User: The target is a bacterial DUF4291 domain-containing protein.

Target sequence: MNDIRITPLPVQRHLEQCERWPRNGRVILAHHDARSVVVYQAYRPAIGEYAIAHGRLDGPDFSLARMSWIKPNFLWMMYRSGWGTKPGQEVTLGLRLRRAFFERVVREAVPSIFDPARFADRDAWQAAVGRSEVRLQWDPDHAPNGAKLERRAIQLGLRGRTLAAFAHEELLEVIDMRAFVDAQRPHAQHNQDPELRTPEEHPLDLLPDDDRSLQKATDEETR

Starting minibinder: MNLDNLEEKSVDQVVEIIELVEFGEVPEILKKVSKEKQEKIVWSEGFLDYKSYKEWKEVLRKLR

Predicted starting complex, target first:
């Protein structure tokens, strides 16, 4: 643990970096380097402030008894939490994870929606869901003001021993994002605001080829 | 999925059920438990994280 170099969380002007992102498809946008991947979660102050003070997700108000969902894309976390204005999600945390752990989580994830290309029938899929500690879901990505995009963002649901590992031994750093979120929120009202800065993010290519070829599986065009 | 005796299930168990149903069904499932339990569920970490701020507000409105 002590041998892992922790890097600061760099930011970029959103309008500049978003021009480099894919405009559609299933894309894991994340801040990452050779050793780590940053994911996000937002909590009430009791949980968030404890984690900031102690460098891990723990304490009397944090539960390992249920699935917890992590989001590698910052703007998707902002959409979920209303840029930190949602009661109960006022404290946004950047959670720097060991890269190998994040890659294992993605590899082991079972989709939340039955996929007949991956499972013989619904019973096989339900059994896989029941055995797995990791679930994934693809949702519409969002612009800073919350407008839907064609790009799909990933959520990863963790439970059991995998959730415990995420909260403790695989968590390299807890980053207090409160001041950053507060400072950027005024710039999120208009998607073309040149002053909006967001964490630097790049695509992570961890998806199987089949998932890329089925980029509309969770939001079919004919629906 | 077992919707019997929701009042006896833990808050976390009810949230896990809610995560597997259509969003439109969520208010009706929540109405199967006491108002006190509804409040515990909608303010639980699981439910807060399950929905966007807009969707969360809509559920609260429908439970009034």
């Amino acid at each position: 643990m002590n041998d892992i170099r922790i890097t600061p969380l760099p930011v970029q002007r959103h309008l500049e970096q978003c021009e480099r992102w894919p405009r559609n498809g299933r894309v894991i946008l994340a801040h990452h380097d050779a050793r780590s991947v940053v994911v996000y979660q937002a909590y009430r102050p009791a949980i968030g402030e404890y984690a900031i003070a102690h460098g891990r997700l723990d304490g009397p108000d944090f539960s390992l008894a249920r699935m917890s969902w992590i989001k590698p894309n910052f703007l998707w976390m902002m959409y979920r939490s209303g840029w930190g204005t949602k009661p109960g999600q006022e404290v946004t945390l950047g959670l720097r994870l060991r890269r190998a752990f994040f890659e294992r989580v993605v590899r082991e994830a079972v989709p939340s929606i039955f996929d007949p290309a991956r499972f013989a029938d619904r019973d096989a899929w339900q059994a896989a869901v029941g055995r797995s500690e990791v679930r994934l879901q693809w949702d519409p990505d969002h612009a800073p003001n919350g407008a839907k995009l064609e790009r799909r963002a990933i959520q990863l649901g963790l439970r059991g021993r995998t959730l415990a590992a995420f909260a403790h031994e695989e968590l390299l750093e807890v980053i207090d994002m409160r001041a950053f979120v507060d400072a950027q929120r005024p710039h999120a009202q208009h998607n073309q605001d040149p002053e909006l800065r967001t964490p630097e993010e790049h695509p992570l290519d961890l998806l199987p080829d089949d998932d890329r070829s089925l980029q509309k599986a969770t939001d079919e065009e004919t629906r | 999925m077992n919707l019997d005796n929701l009042e006896e299930k833990s808050v976390d168990q009810v949230v896990e059920i809610i995560e597997l149903v259509e969003f439109g069904e969520v208010p009706e499932i929540l109405k199967k438990v006491s108002k006190e339990k509804q409040e515990k569920i909608v303010w639980s970490e699981g439910f807060l994280d399950y929905k966007s701020y807009k969707e969360w507000k809509e559920v609260l409105r429908k439970l009034r």

All structures and binding outcomes here are computational predictions, and none has been measured.

The first trial is S10T, at a binder loop position with no steady target contact. What does it do to the strength of the complex?

Expert: It weakens it, according to the prediction, and the binder no longer has a reliable position on the target. Threonine adds only a methyl group, and the contacts don't explain the effect. The starting design remains the reference.

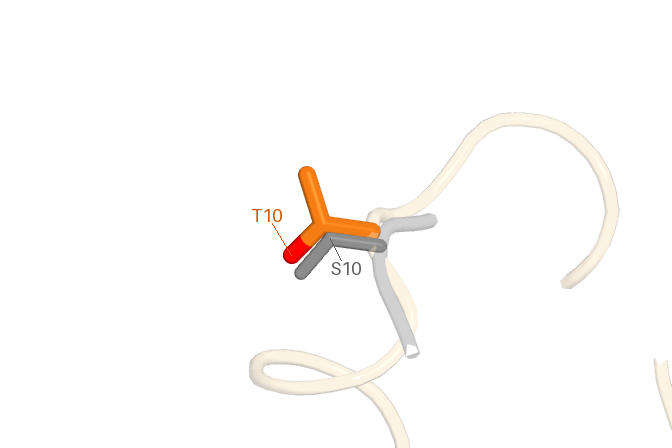
S10T, with no target residue near enough to draw; close-ups show the old side chain in gray, the new one in orange and target residues in blue. Only one of the repeated predictions is pictured each time, with dashes for its possible hydrogen bonds; the description keeps to bonds found in a majority of the models.

User: The binder's E16, in helix 1, also lacks a steady contact. If the binder carried E16K, would its binding get stronger?

Expert: No, it is predicted to weaken instead, with no dependable binding mode. A positive charge may be unwelcome near the target's R66, though that is only an inference.

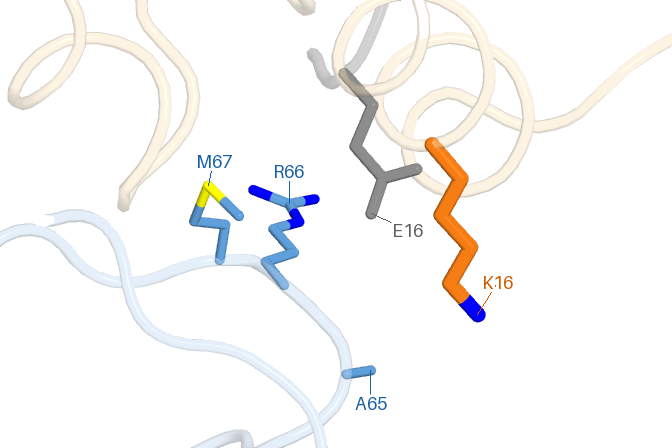
E16K with target residues A65, R66 and M67.

User: In helix 5, the binder's Y53 forms a backbone-to-backbone hydrogen bond with target R80 and packs against G82, K86 and P87. Could Y53L boost affinity?

Expert: No, predicted binding stays about level, so the reference stands. Leucine rests against target G82, T85 and K86, without the R80 bond or the P87 contact, and binder E45 stops packing against target R44. A nonpolar side chain without a ring seems adequate here.

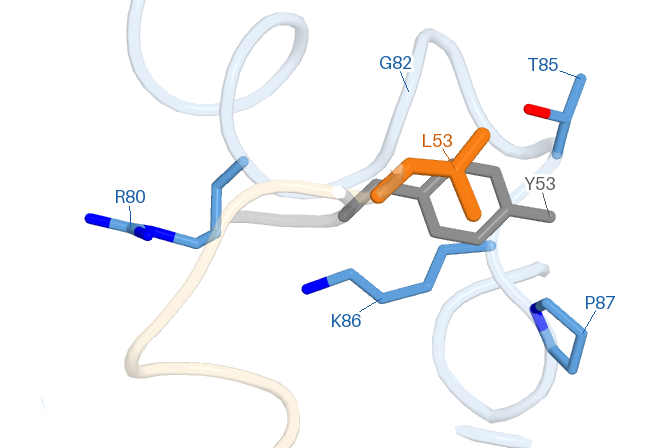
Y53L with target residues R80, G82, T85, K86 and P87.

User: D12, in the binder's helix 1, lies against target R66. How does binding shift, if at all, with D12F?

Expert: It shifts downward in the model, and the binder's placement becomes uncertain. A bulky, neutral ring may suit the neighboring arginine less well than a small acid does.

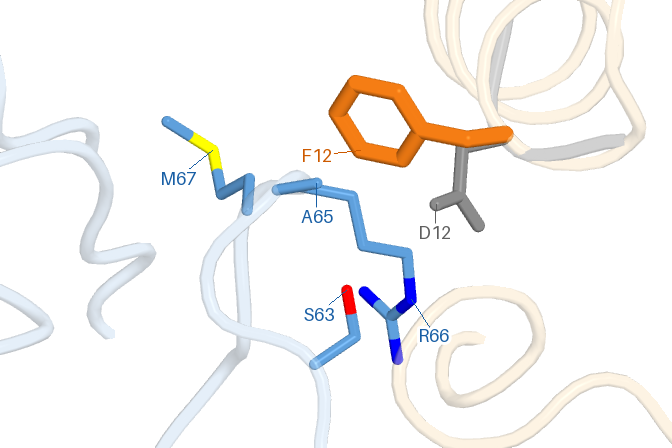
D12F overlaid on the reference's pose, with target residues A65, R66 and M67.

User: The binder's W43, in helix 3, has a backbone hydrogen bond to target R44 and packs against P87. L48, in helix 4, has a backbone bond to target K86. What does W43Y+L48Y do to the complex?

Expert: It is predicted to weaken it, leaving no clear docking arrangement. Tyrosine can make the same backbone bonds, so altered packing is a plausible cause, but neither mutation can be singled out.

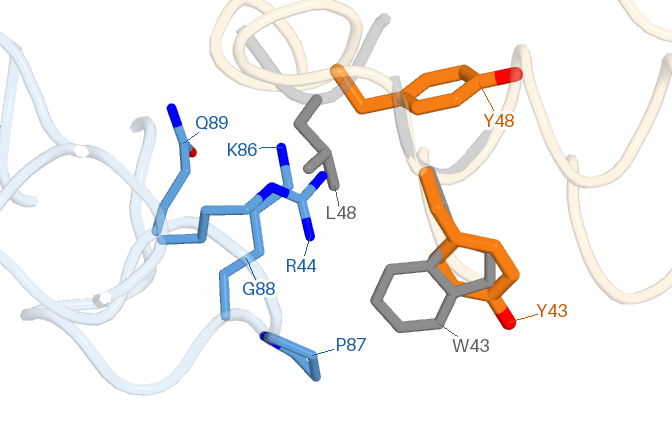
W43Y+L48Y overlaid on the reference's pose, with target residues R44, K86, P87, G88 and Q89.

User: The binder's loop residue K51 hydrogen-bonds to target K86 through its backbone. Would K51Q make binding stronger?

Expert: No, the computed binding weakens, and no trustworthy complex emerges. Glutamine keeps the backbone but removes the positive charge, which may matter for a reason the contacts don't reveal.

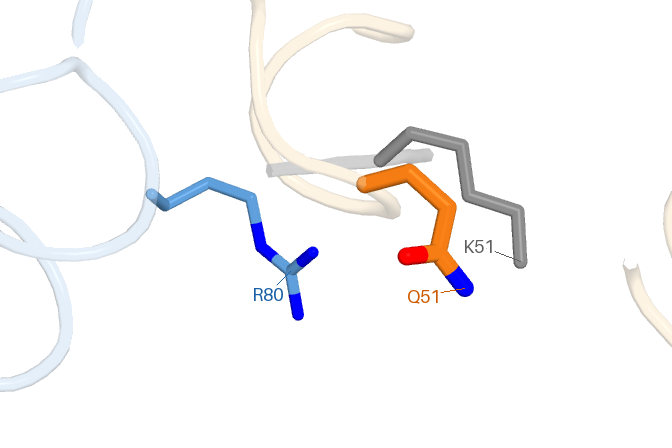
K51Q overlaid on the reference's pose, with target residue R80.

User: Could K51R, at that same position with its backbone bond to target K86, boost affinity?

Expert: Yes, it boosts predicted binding by a large margin, and this variant becomes the reference. R51 keeps the backbone bond, while binder S52 loses its packing against target Y79. These contacts don't account for the gain. Arginine retains the charge and offers more hydrogen-bond donors, so it might steady the binder's loop.

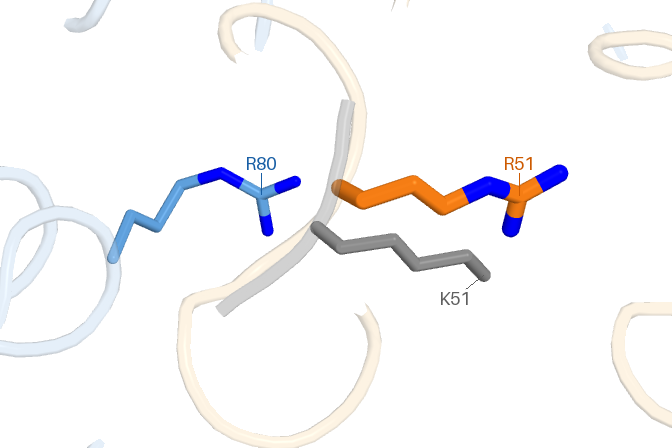
K51R with target residue R80.

User: K54, in the binder's helix 5, only grazes target Y79. How does binding shift with K54E?

Expert: It shifts sharply downward in the prediction, and the binder has no settled position. So faint a contact can't explain that. Reversing the charge may disturb the binder's own helix.

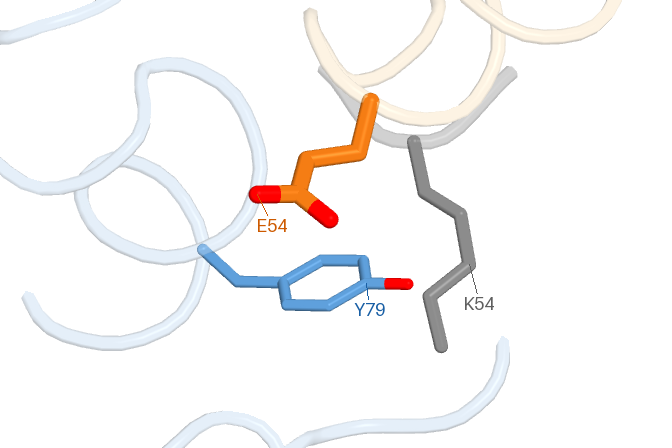
K54E overlaid on the reference's pose, with target residue Y79.

User: In the reference, binder E19 in helix 1 forms a salt bridge with target R135. What does E19D do to the strength of the complex?

Expert: It greatly weakens the modelled complex, whose arrangement becomes uncertain. Aspartate has the same charge but is one carbon shorter, suggesting that this position needs a side chain long enough to reach the target.

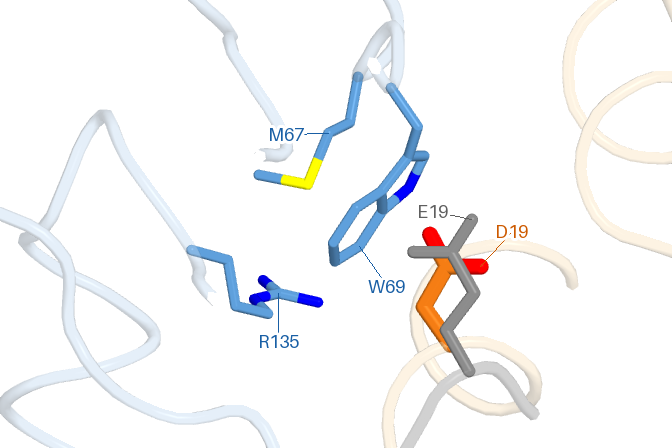
E19D overlaid on the reference's pose, with target residues M67, W69 and R135.

User: The binder's G46, in helix 4, just brushes target R66, and its loop residue S52 lightly touches target Y79, R80 and K86. Would G46D+S52W strengthen binding?

Expert: No, binding is expected to weaken substantially, with no reliable fit. Both mutations enlarge small residues at the interface, so crowding is plausible, especially with tryptophan, but their effects can't be separated.

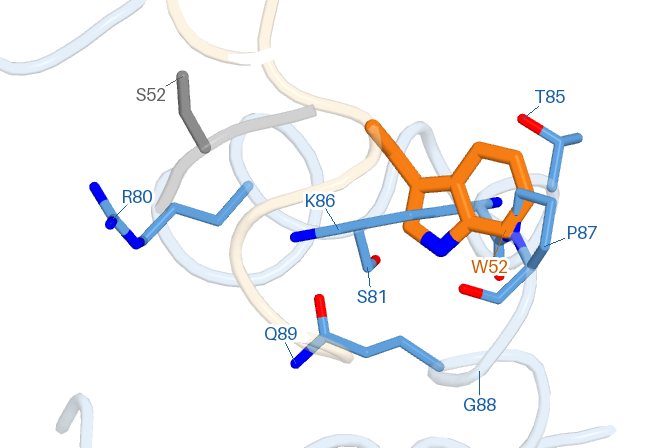
S52W from G46D+S52W, overlaid on the reference's pose, with target residues including R80, T85, K86 and P87.

User: E55, in the binder's helix 5, makes only marginal contact with target R80. Could E55K boost affinity?

Expert: No, it greatly reduces predicted binding, and the model can't place the binder with confidence. Lysine may be repelled by target R80, since charges act on each other even without close contact.

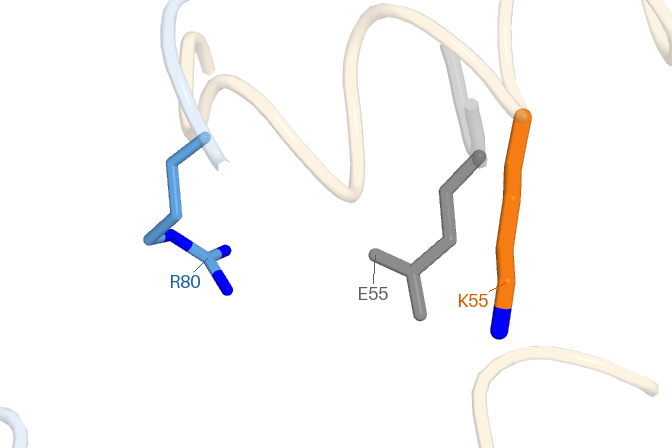
E55K overlaid on the reference's pose, with target residue R80.

User: The binder's D49, in helix 4, forms a salt bridge with target K71, hydrogen-bonds to Q41 and the W69 backbone, and packs against W69. Binder Y53 has its backbone bond with target R80 and lies against G82, K86 and P87. How does binding shift with D49Y+Y53N?

Expert: It falls steeply in the prediction, with no dependable binding mode. Tyrosine cannot replace the aspartate's salt bridge, and asparagine offers little nonpolar surface for packing. Either or both could be responsible.

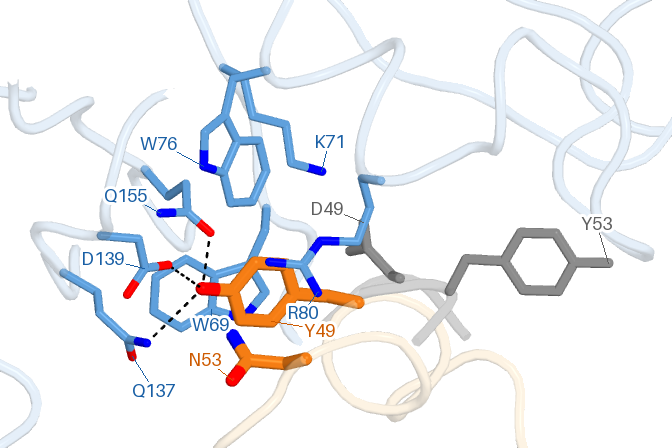
D49Y+Y53N with target residues including W69, K71, W76, R80 and Q137.

User: Binder E16 now sits at the edge of contact with target R159. Binder E45, in helix 4, forms salt bridges with target R44 and R66 and packs against R66. What does E16R+E45R do to the complex?

Expert: It is predicted to weaken it severely, leaving the docking unresolved. Both mutations put positive charge beside target arginines, so repulsion is a likely reason. That agrees with E16K, although this trial isolates neither position.

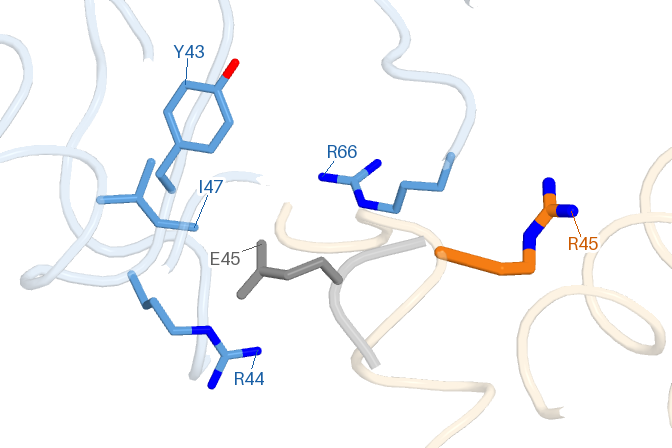
E45R from E16R+E45R, overlaid on the reference's pose, with target residues Y43, R44, I47 and R66.

User: Binder E19 has its salt bridge with target R135, and binder S52 lightly touches target Y79, R80 and K86. Would E19M+S52T make binding stronger?

Expert: Yes, it is predicted to get stronger, and both mutations join K51R in the reference. M19 gives up the salt bridge and packs against target M67 and W69, while T52 packs against target Y79 and R80. Methionine's long, nonpolar chain and threonine's extra methyl may each improve the fit, but neither can take the credit alone. Together with E19D, this suggests that reach matters more than charge at position 19.

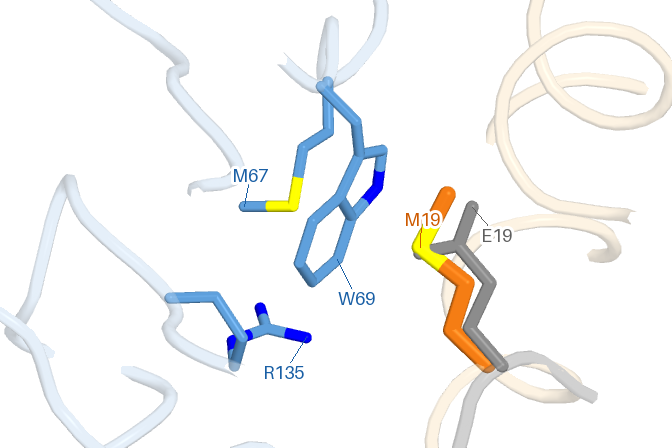
E19M from E19M+S52T, with target residues M67, W69 and R135.

User: Binder G46 still just brushes target R66, and binder R51 keeps its backbone bond to target K86. Could G46F+R51A boost affinity?

Expert: No, it reduces predicted binding. F46 packs against target R66, and A51 retains the backbone bond. Binder D12 gains a salt bridge with target R66, and binder Y53 gains packing against target G82. However, binder E16 loses a salt bridge with target R135, M19 loses contact with target W69, and L20 with target W125. The new ring may displace helix 1, or the missing arginine may be the cause.

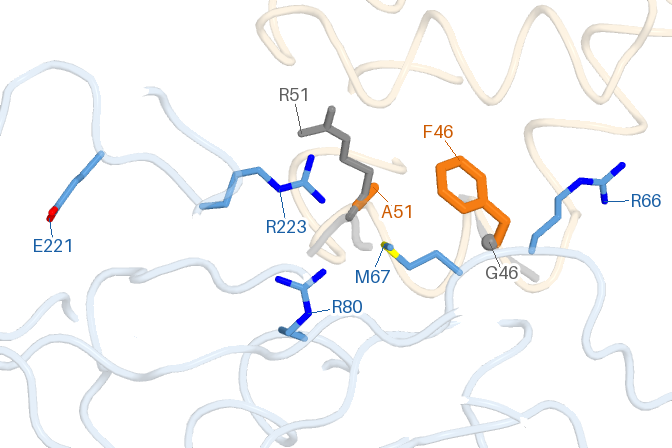
G46F+R51A with target residues including R66, M67 and R80.

User: Binder Y53 now packs against target T85, K86 and P87 and keeps its backbone bond with target R80. How does binding shift with Y53F?

Expert: It doesn't shift appreciably in the prediction, so the reference keeps tyrosine. Phenylalanine makes the same contacts, suggesting that the hydroxyl contributes little. As with Y53L, nonpolar packing appears sufficient.

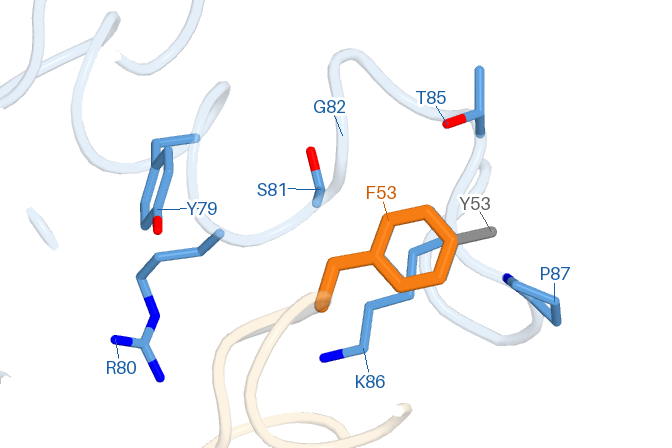
Y53F with target residues including R80, T85, K86 and P87.

User: Which design is best overall, and what does this target want from a binder?

Expert: The best carries E19M+K51R+S52T. It is predicted to bind far better than the start, with a confidently modelled interface.

Final sequence: MNLDNLEEKSVDQVVEIIMLVEFGEVPEILKKVSKEKQEKIVWSEGFLDYRTYKEWKEVLRKLR

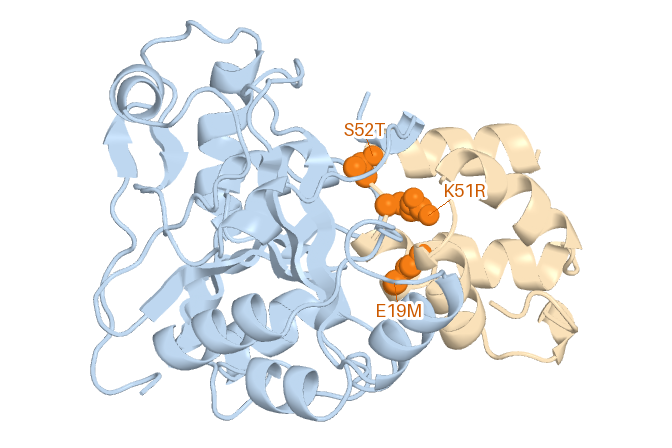
The final complex, with the target in pale blue, the binder in pale orange and side chains that differ from the start as orange spheres.

The predictions favor acidic binder residues facing the target's basic ones: E16 with target R135 and R159, E45 with target R44, and D49 with target R66 and K71.

They also favor nonpolar packing. Binder M19 meets target M67 and W69, L20 meets target W125 and V129, and Y50 lies against target W69 and Q137, hydrogen-bonding to the latter. Binder W43, Y53 and W56 gather around target P87, with phenylalanine or leucine also tolerated at 53. L20, Y50 and W56 are never mutated here, so their roles are inferred from structure alone.

The binder's stretch from 48 to 53 holds target R80 and K86 through backbone hydrogen bonds. Arginine at 51 gives the largest predicted gain, though the contacts don't show why, and a compact threonine fits at 52.

The predictions argue against reversing charges at binder positions 16, 54 and 55, shortening 19, or placing phenylalanine at 12, threonine at 10 or glutamine at 51. On the weaker evidence of paired mutations, they also disfavor tyrosine at 43, 48 or 49, arginine at 45, asparagine at 53, enlarging G46 and tryptophan at 52.